The target was a bacterial DUF177 domain-containing protein. Its site comprised an exposed, acidic β-strand, neighbouring helices bearing leucines and charged residues, and the loops around them.

Target sequence: MRLFIEQIKEPQNIAFEFCPEECDVPEDIGALTKPIRFEAHVERIQQDIHISGRIAAQVQMTCSRCLMPHKERLDEPFEVMYLPGAVDEKKNLEEIELEEEDLNVSYYHGDFISLTDLVREQLLLMLPIKPLCRENCKGLCPSCGKDLNEGECQCSLDIGDPRLSVLKKLLHT

The starting design was a 67-residue minibinder: QIIIYFKPPNPSKKQLIQLYRFLRRLLEEGDRLRVIVKIDAEIDDEIYALFLRLVRGFSNVTVERVQ

Computed backbone of the complex, before any changes:
């Protein structure tokens, strides 16, 4: 999906749906399970393109504590500014130094902006690094692998149990 | 072959996703390029692992992390 710069003459609202396959998000980061909704307001100020709106997706992730798959809805605002790029001089170099300033701004080269690339970047930003199936997930027992959300396991020595704190005192002798 | 020196210290998730966007754009026009990305900075291990998962989709990119 492309937004052609020369066709942006006045502020406009756009809306698209993207299929999960065209977003090219690695499934081990987040498996997109439904079409992605994209709504944006686009404004051109001379050669600068301002795009702001919302992206909504449903994603299946693996809980980082209990390893269970779970589905979440993501619905987040976004805002980006695209500046015109000059000639793509960095691509002709054998060595490239990327500074913080090089990364803080989005550029467009040629006559269009890829909305698919924009959506992919925003989806990657929205996906949590440590997904959780629930805020208070207790995770798995490190010894036996039992899901501690379903109850306590029997493989611990109960050294942390308050009723066994007296035993801990006896062991420090 | 192209060597990219990634200079930002203590990179955030956002900065690495922006680096990933740069790589996608760079390789879009030159699928025969071999790219080495050098990261000489302290980085959160989980953010670094996320970046490696993103870059794995390229057959022609190598990432080097200085200890």

The binder's first strand paired with the target backbone from Glu94 to Leu98. Its first helix lay against target Leu103, Glu121, Leu124 and Leu125, and its second reached the target loop around Ile29. Each candidate was made from the best design so far, called the parent. All structures and outcomes were computed from models of the binding interface, not measured.

## Candidate 1: Ile4Val

Ile4Val, in the binder's first strand, gave a far poorer predicted binder. Valine still lay against target Leu98, but elsewhere binder Arg21, Arg24 and Leu54 lost packing, although Arg24 gained a salt bridge to target Asp117. The smaller side chain may have shifted the binder's seating; the local contacts did not explain so large an effect.

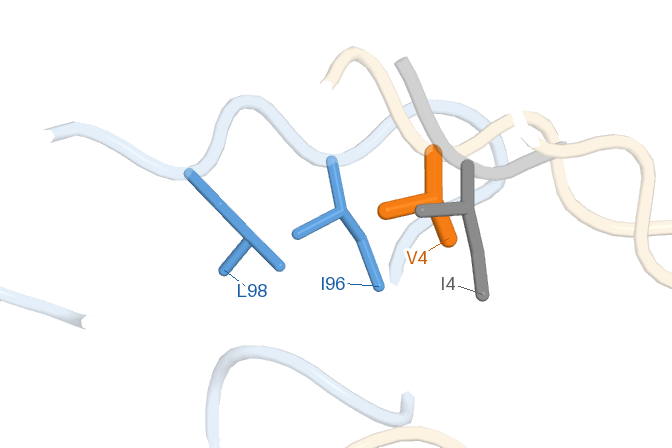
Ile4Val beside target Ile96 and Leu98, with the old side chain gray, the new one orange and target residues blue. Dashes in these pictures mark polar contacts in a single prediction; only those that persist from model to model count as bonds in the text.

## Candidate 2: Tyr5Arg

Predicted affinity fell with Tyr5Arg, at the next strand position. Tyrosine had rested against target Glu95 and Glu97. Arginine kept the backbone pairing but exchanged that packing for a salt bridge to Glu95, suggesting that a broad ring served this acidic strand better than a complementary charge.

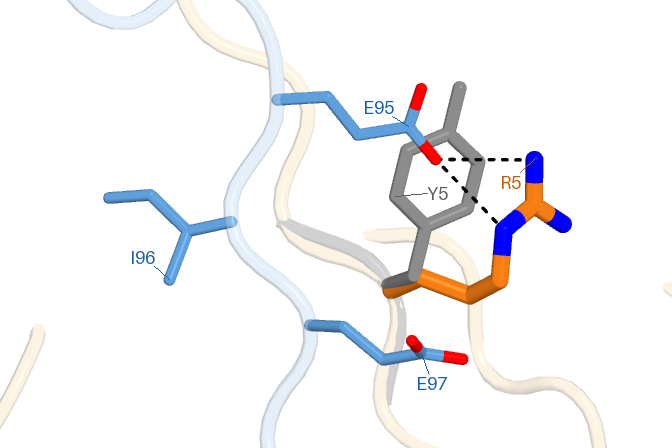
Tyr5Arg with target Glu95, Ile96 and Glu97.

## Candidate 3: Gln18Asn

Gln18Asn, which shortened an amide side chain in the binder's first helix, was predicted to be harmful. Both residues touched target Leu103 and hydrogen-bonded to its backbone, so the contacts offered no explanation.

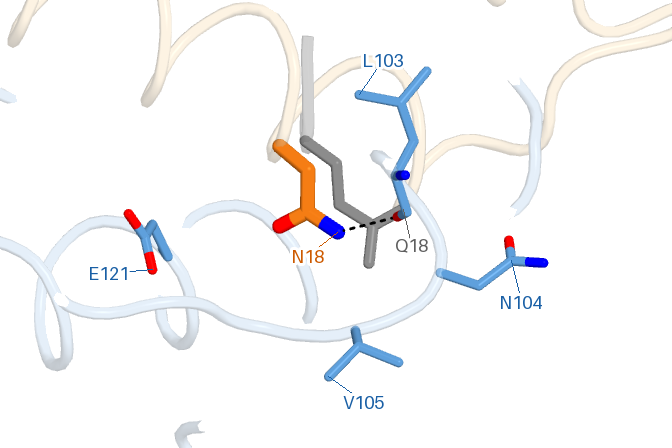
Gln18Asn with target Leu103, Asn104, Val105 and Glu121.

## Candidate 4: Ile17Arg

Ile17Arg, in the first helix, ranked about level with the parent and was not kept. Isoleucine had contacted target Leu124 and Leu125; arginine lay against Glu121 and Leu125 and hydrogen-bonded to Gln122. Binder Lys13 meanwhile lost its hydrogen bonds to the backbone of target Leu124 and Leu127. Gains and losses apparently cancelled.

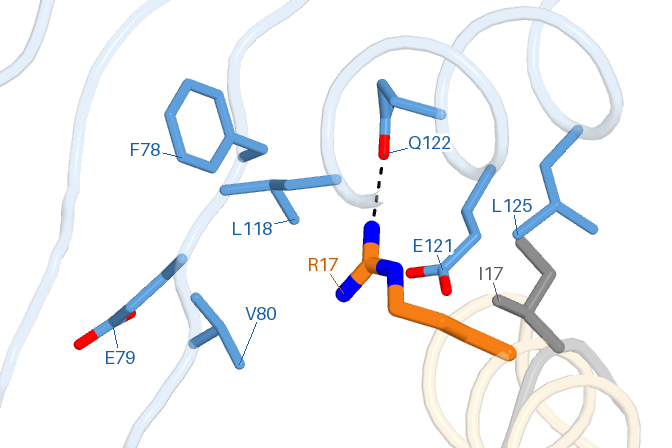
Ile17Arg near target Glu121, Gln122 and Leu125, with the old binder laid onto the new pose.

## Candidate 5: Arg21Thr

With Arg21Thr, one helical turn further on, the modelled interface improved. Arginine had formed a salt bridge with target Glu121 and a hydrogen bond with Ser106. Threonine gave these up but still touched Glu121 and hydrogen-bonded to it. Binder Ile4 gained contact with target Ile96, and binder Gln15 with target Leu103 and Asn104, although binder Gln18 lost its bond to the Leu103 backbone. The compact side chain may have let its neighbours settle more closely. This candidate became the parent.

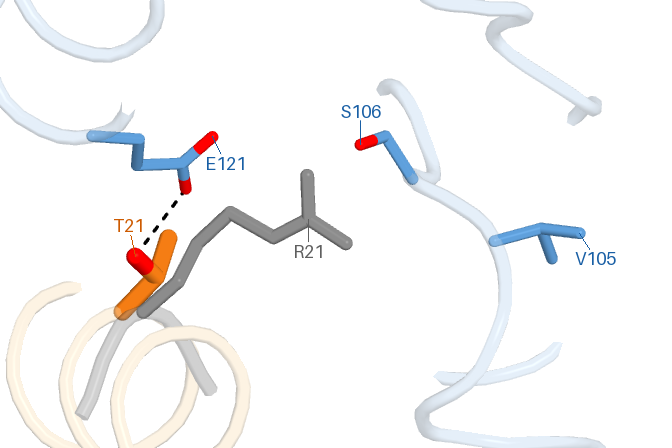
Arg21Thr with target Val105, Ser106 and Glu121.

## Candidate 6: Gly30Asn

Gly30Asn, in a binder loop, was predicted to be harmless but brought no advantage and was dropped. Neither residue made lasting contact with the target. Elsewhere, binder Ile2 gained contact with target Glu94, while binder Arg53 lost its polar links to target Asp28.

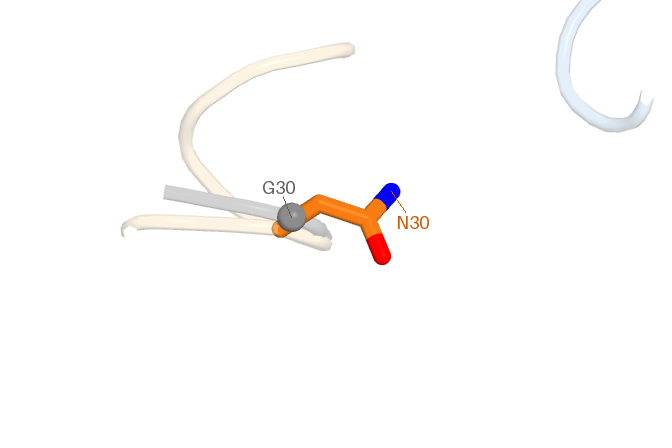
Gly30Asn, with no target residue near enough to be drawn.

## Candidate 7: Ile17Arg

Ile17Arg, now in the parent carrying Thr21, ranked worse. Arginine formed a salt bridge with target Glu121 and hydrogen bonds with Tyr82 and Ser106, but gave up isoleucine's contact with Leu124. Binder Lys13 again lost its bonds to the backbone of target Leu124 and Leu127. Here the new polar contacts seemed not to repay the losses.

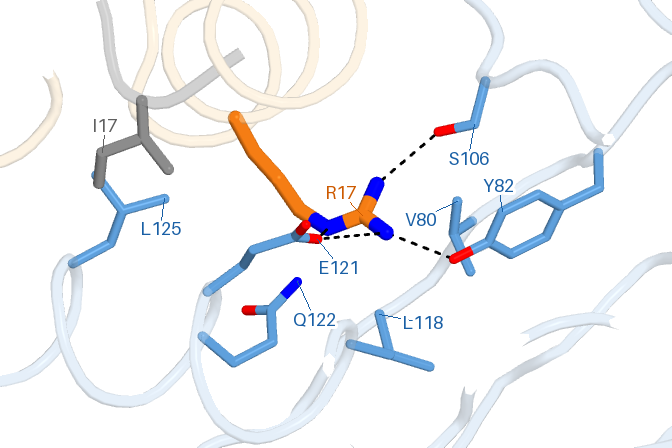
Ile17Arg with target Tyr82, Ser106, Glu121 and Leu125.

## Candidate 8: Phe6Ala

Predicted affinity rose with Phe6Ala, at the end of the binder's first strand. Phenylalanine had pressed against target Leu103, whereas alanine only grazed Leu98 and Leu103. No new contact accounted for the gain, though the ring may have crowded this corner of the interface. The mutation was carried forward alongside Arg21Thr.

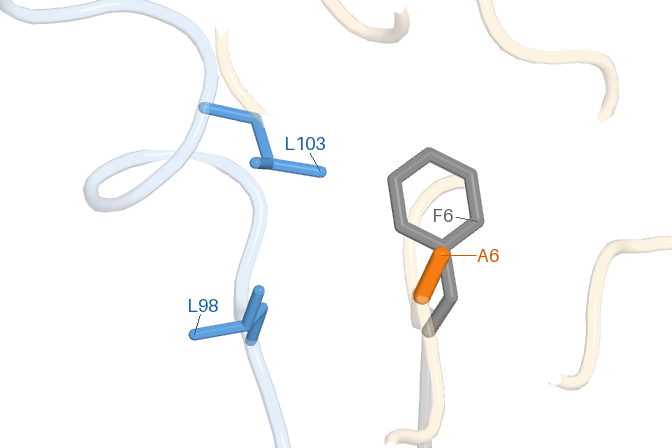
Phe6Ala with target Leu98 and Leu103.

## Candidate 9: Ile17Arg

In the Phe6Ala/Arg21Thr parent, Ile17Arg was predicted to be harmful. Arginine again bonded to target Tyr82, Ser106 and Glu121, and also touched Leu118. As before, isoleucine's contact with target Leu124 disappeared, along with the same hydrogen bonds from binder Lys13. The recurrence suggested that fitting arginine here disturbed the preceding helical turn.

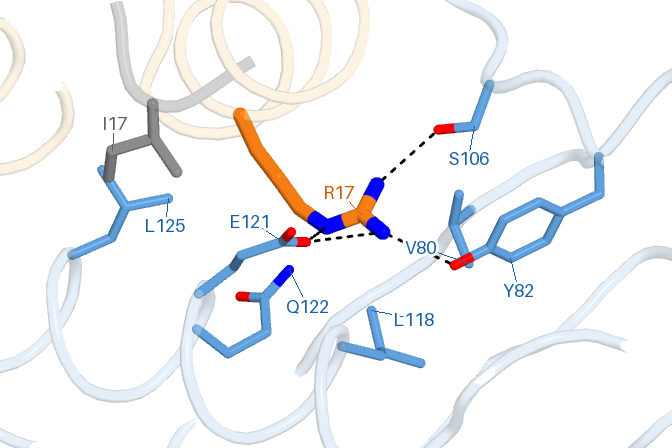
Ile17Arg with target Tyr82, Ser106, Leu118 and Glu121.

## Candidate 10: Phe22Leu

Phe22Leu, in the first helix, left predicted affinity essentially unchanged and was not adopted. The ring had covered target Ile96 and Leu98, while leucine only brushed Leu98, Asp102 and Leu103. A new hydrogen bond from binder Gln18 to the backbone of target Val105 may have offset the lighter packing.

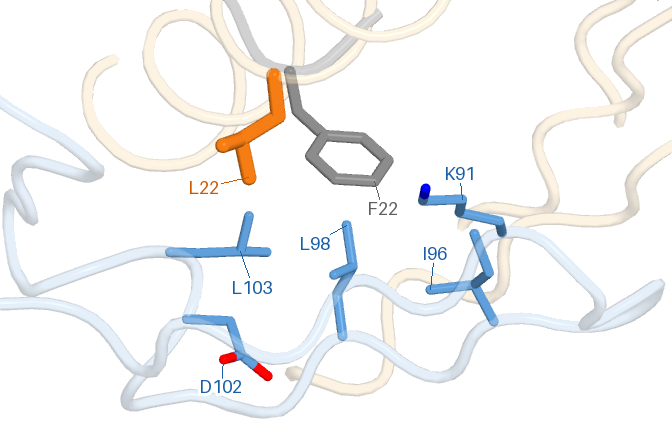
Phe22Leu with target Ile96, Leu98, Asp102 and Leu103.

## Candidate 11: Gln18His

With Gln18His, the modelled interface deteriorated. In this parent, glutamine touched target Leu103 and hydrogen-bonded to Ser106. Histidine spread across Leu103 to Val105 and bonded to Glu121 and the Val105 backbone. However, binder Gln15 lost its hydrogen bond to target Asn104, and binder Arg24 exchanged its salt bridge to target Asp24 for one to Asp117. The ring may have gained its contacts at its neighbours' expense.

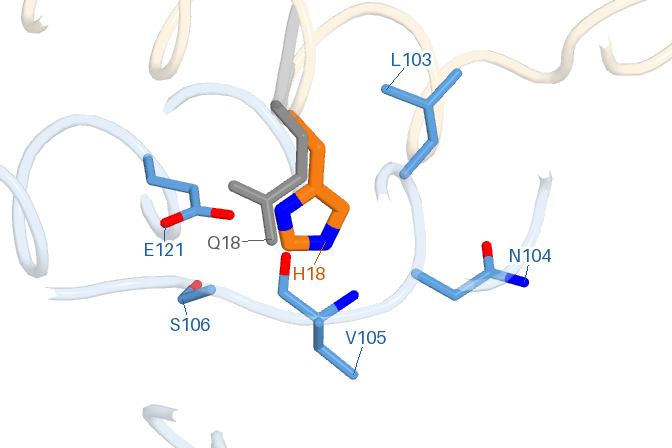
Gln18His with target Leu103, Asn104, Val105, Ser106 and Glu121.

## Candidate 12: Pro8Leu

Pro8Leu, in the loop after the first strand, produced a poorer predicted binder. Leucine retained proline's contacts with target Glu100 and Leu103 but not Glu99, and binder Lys7 lost its packing against target Leu98 and Glu99. Proline's rigid ring probably helped hold the loop against the target.

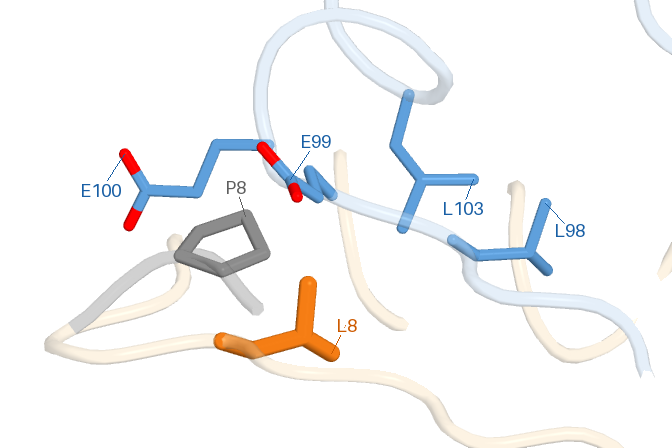
Pro8Leu with target Leu98, Glu99, Glu100 and Leu103.

## Candidate 13: Gln15Glu

Gln15Glu, early in the first helix, was predicted to be neutral, and the parent was retained. Glutamate preserved glutamine's contacts with target Leu103 and Asn104, including the hydrogen bond to the latter. Its similar shape may explain why it was tolerated, despite the like charge of nearby target Glu100 and the loss of binder Gln18's bond to target Ser106.

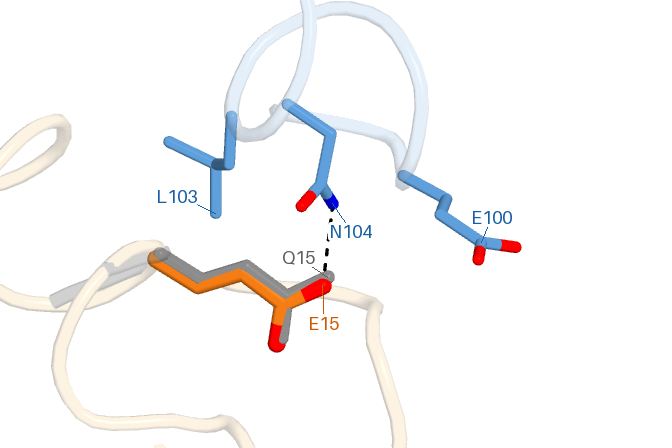
Gln15Glu with target Glu100, Leu103 and Asn104.

## Candidate 14: Leu50Pro

Leu50Pro, in the binder's second helix, ranked worse. Leucine had rested on target Ile29, whereas proline scarcely reached Ile29 or Ile129. Proline also lacks the amide hydrogen needed for helical hydrogen bonding, so backbone strain may have compounded the lost packing.

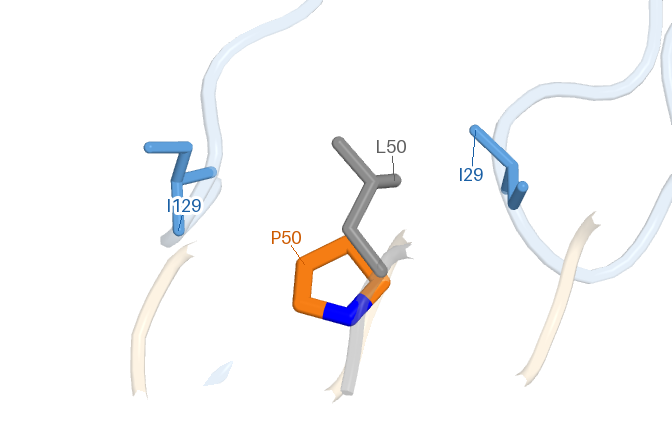
Leu50Pro with target Ile29 and Ile129.

## Candidate 15: Arg24Glu

Arg24Glu reversed a charge in the first helix, and predicted affinity fell sharply. Arginine had formed a salt bridge with target Asp24 while lying near target Arg120. Glutamate paired with Arg120 instead but sat close to both Asp24 and Asp117 of the target. Repulsion from these carboxylates probably outweighed the new ion pair.

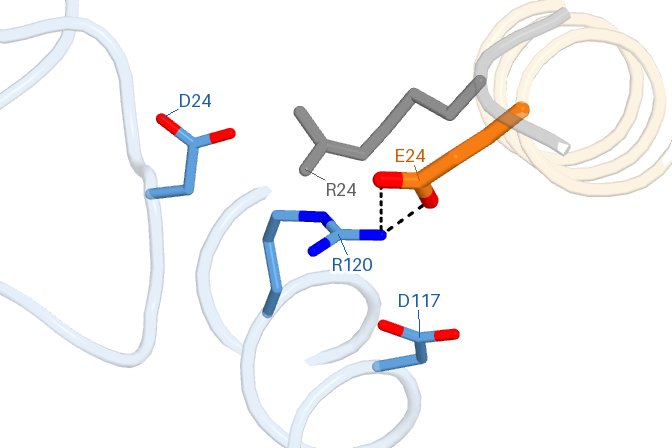
Arg24Glu with target Asp24, Asp117 and Arg120.

## Candidate 16: Leu19Ile

Leu19Ile, also in the first helix, was predicted to be harmful. Leucine had only skirted target Leu98 and Leu103, and isoleucine engaged both more fully, so the contacts did not explain the result. The lower helix propensity of a β-branched residue may have contributed.

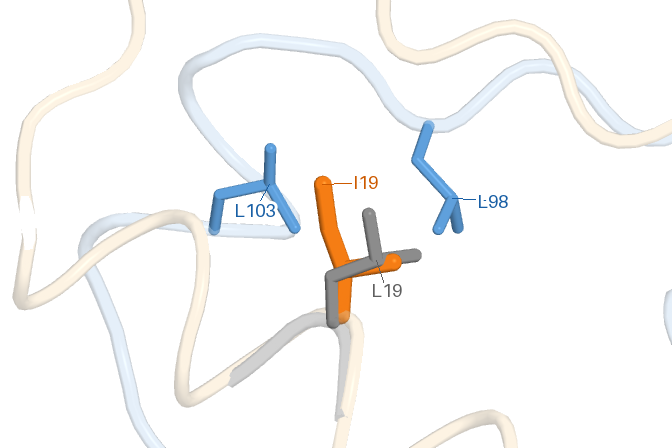
Leu19Ile with target Leu98 and Leu103.

## The final design and the target's preferences

The best design was candidate 8, carrying Phe6Ala/Arg21Thr. It ranked far better than the start, and its interface was predicted with confidence.

Final sequence: QIIIYAKPPNPSKKQLIQLYTFLRRLLEEGDRLRVIVKIDAEIDDEIYALFLRLVRGFSNVTVERVQ

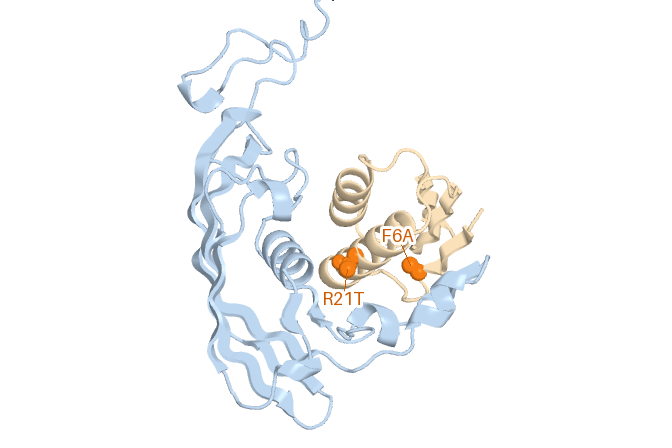
The final complex, with the target pale blue, the binder pale orange and the side chains changed by Phe6Ala/Arg21Thr as orange spheres.

The predictions favored a binder that paired its strand with the target's and reinforced that pairing with side-chain packing. Binder Ile4 lay against target Ile96 and Leu98, the ring of binder Tyr5 covered target Glu95 and Glu97, and Pro8 followed in the binder's loop. At binder position 6, alanine was preferred to an aromatic ring.

Along the binder's first helix, the models favored hydrophobic Ile17 against target Leu124 and Leu125, with binder Lys13 bonding to the adjacent target backbone. They also favored glutamine at position 18, a small hydrogen-bonding threonine at 21 facing target Glu121, and a positive side chain at 24 near the target's aspartates. On the second helix, binder Leu50 and Leu54 covered target Ile29. Binder positions 15, 22 and 30 each tolerated the one substitution tried.

The predictions argued most strongly against shortening binder Ile4 or making position 24 acidic. They also disfavored arginine at 5 and, once Thr21 was present, at 17, as well as asparagine or histidine at 18, leucine at 8, isoleucine at 19 and proline at 50. Added contacts at a mutated position were a poor guide to predicted affinity, and both retained mutations replaced a large side chain with a smaller one.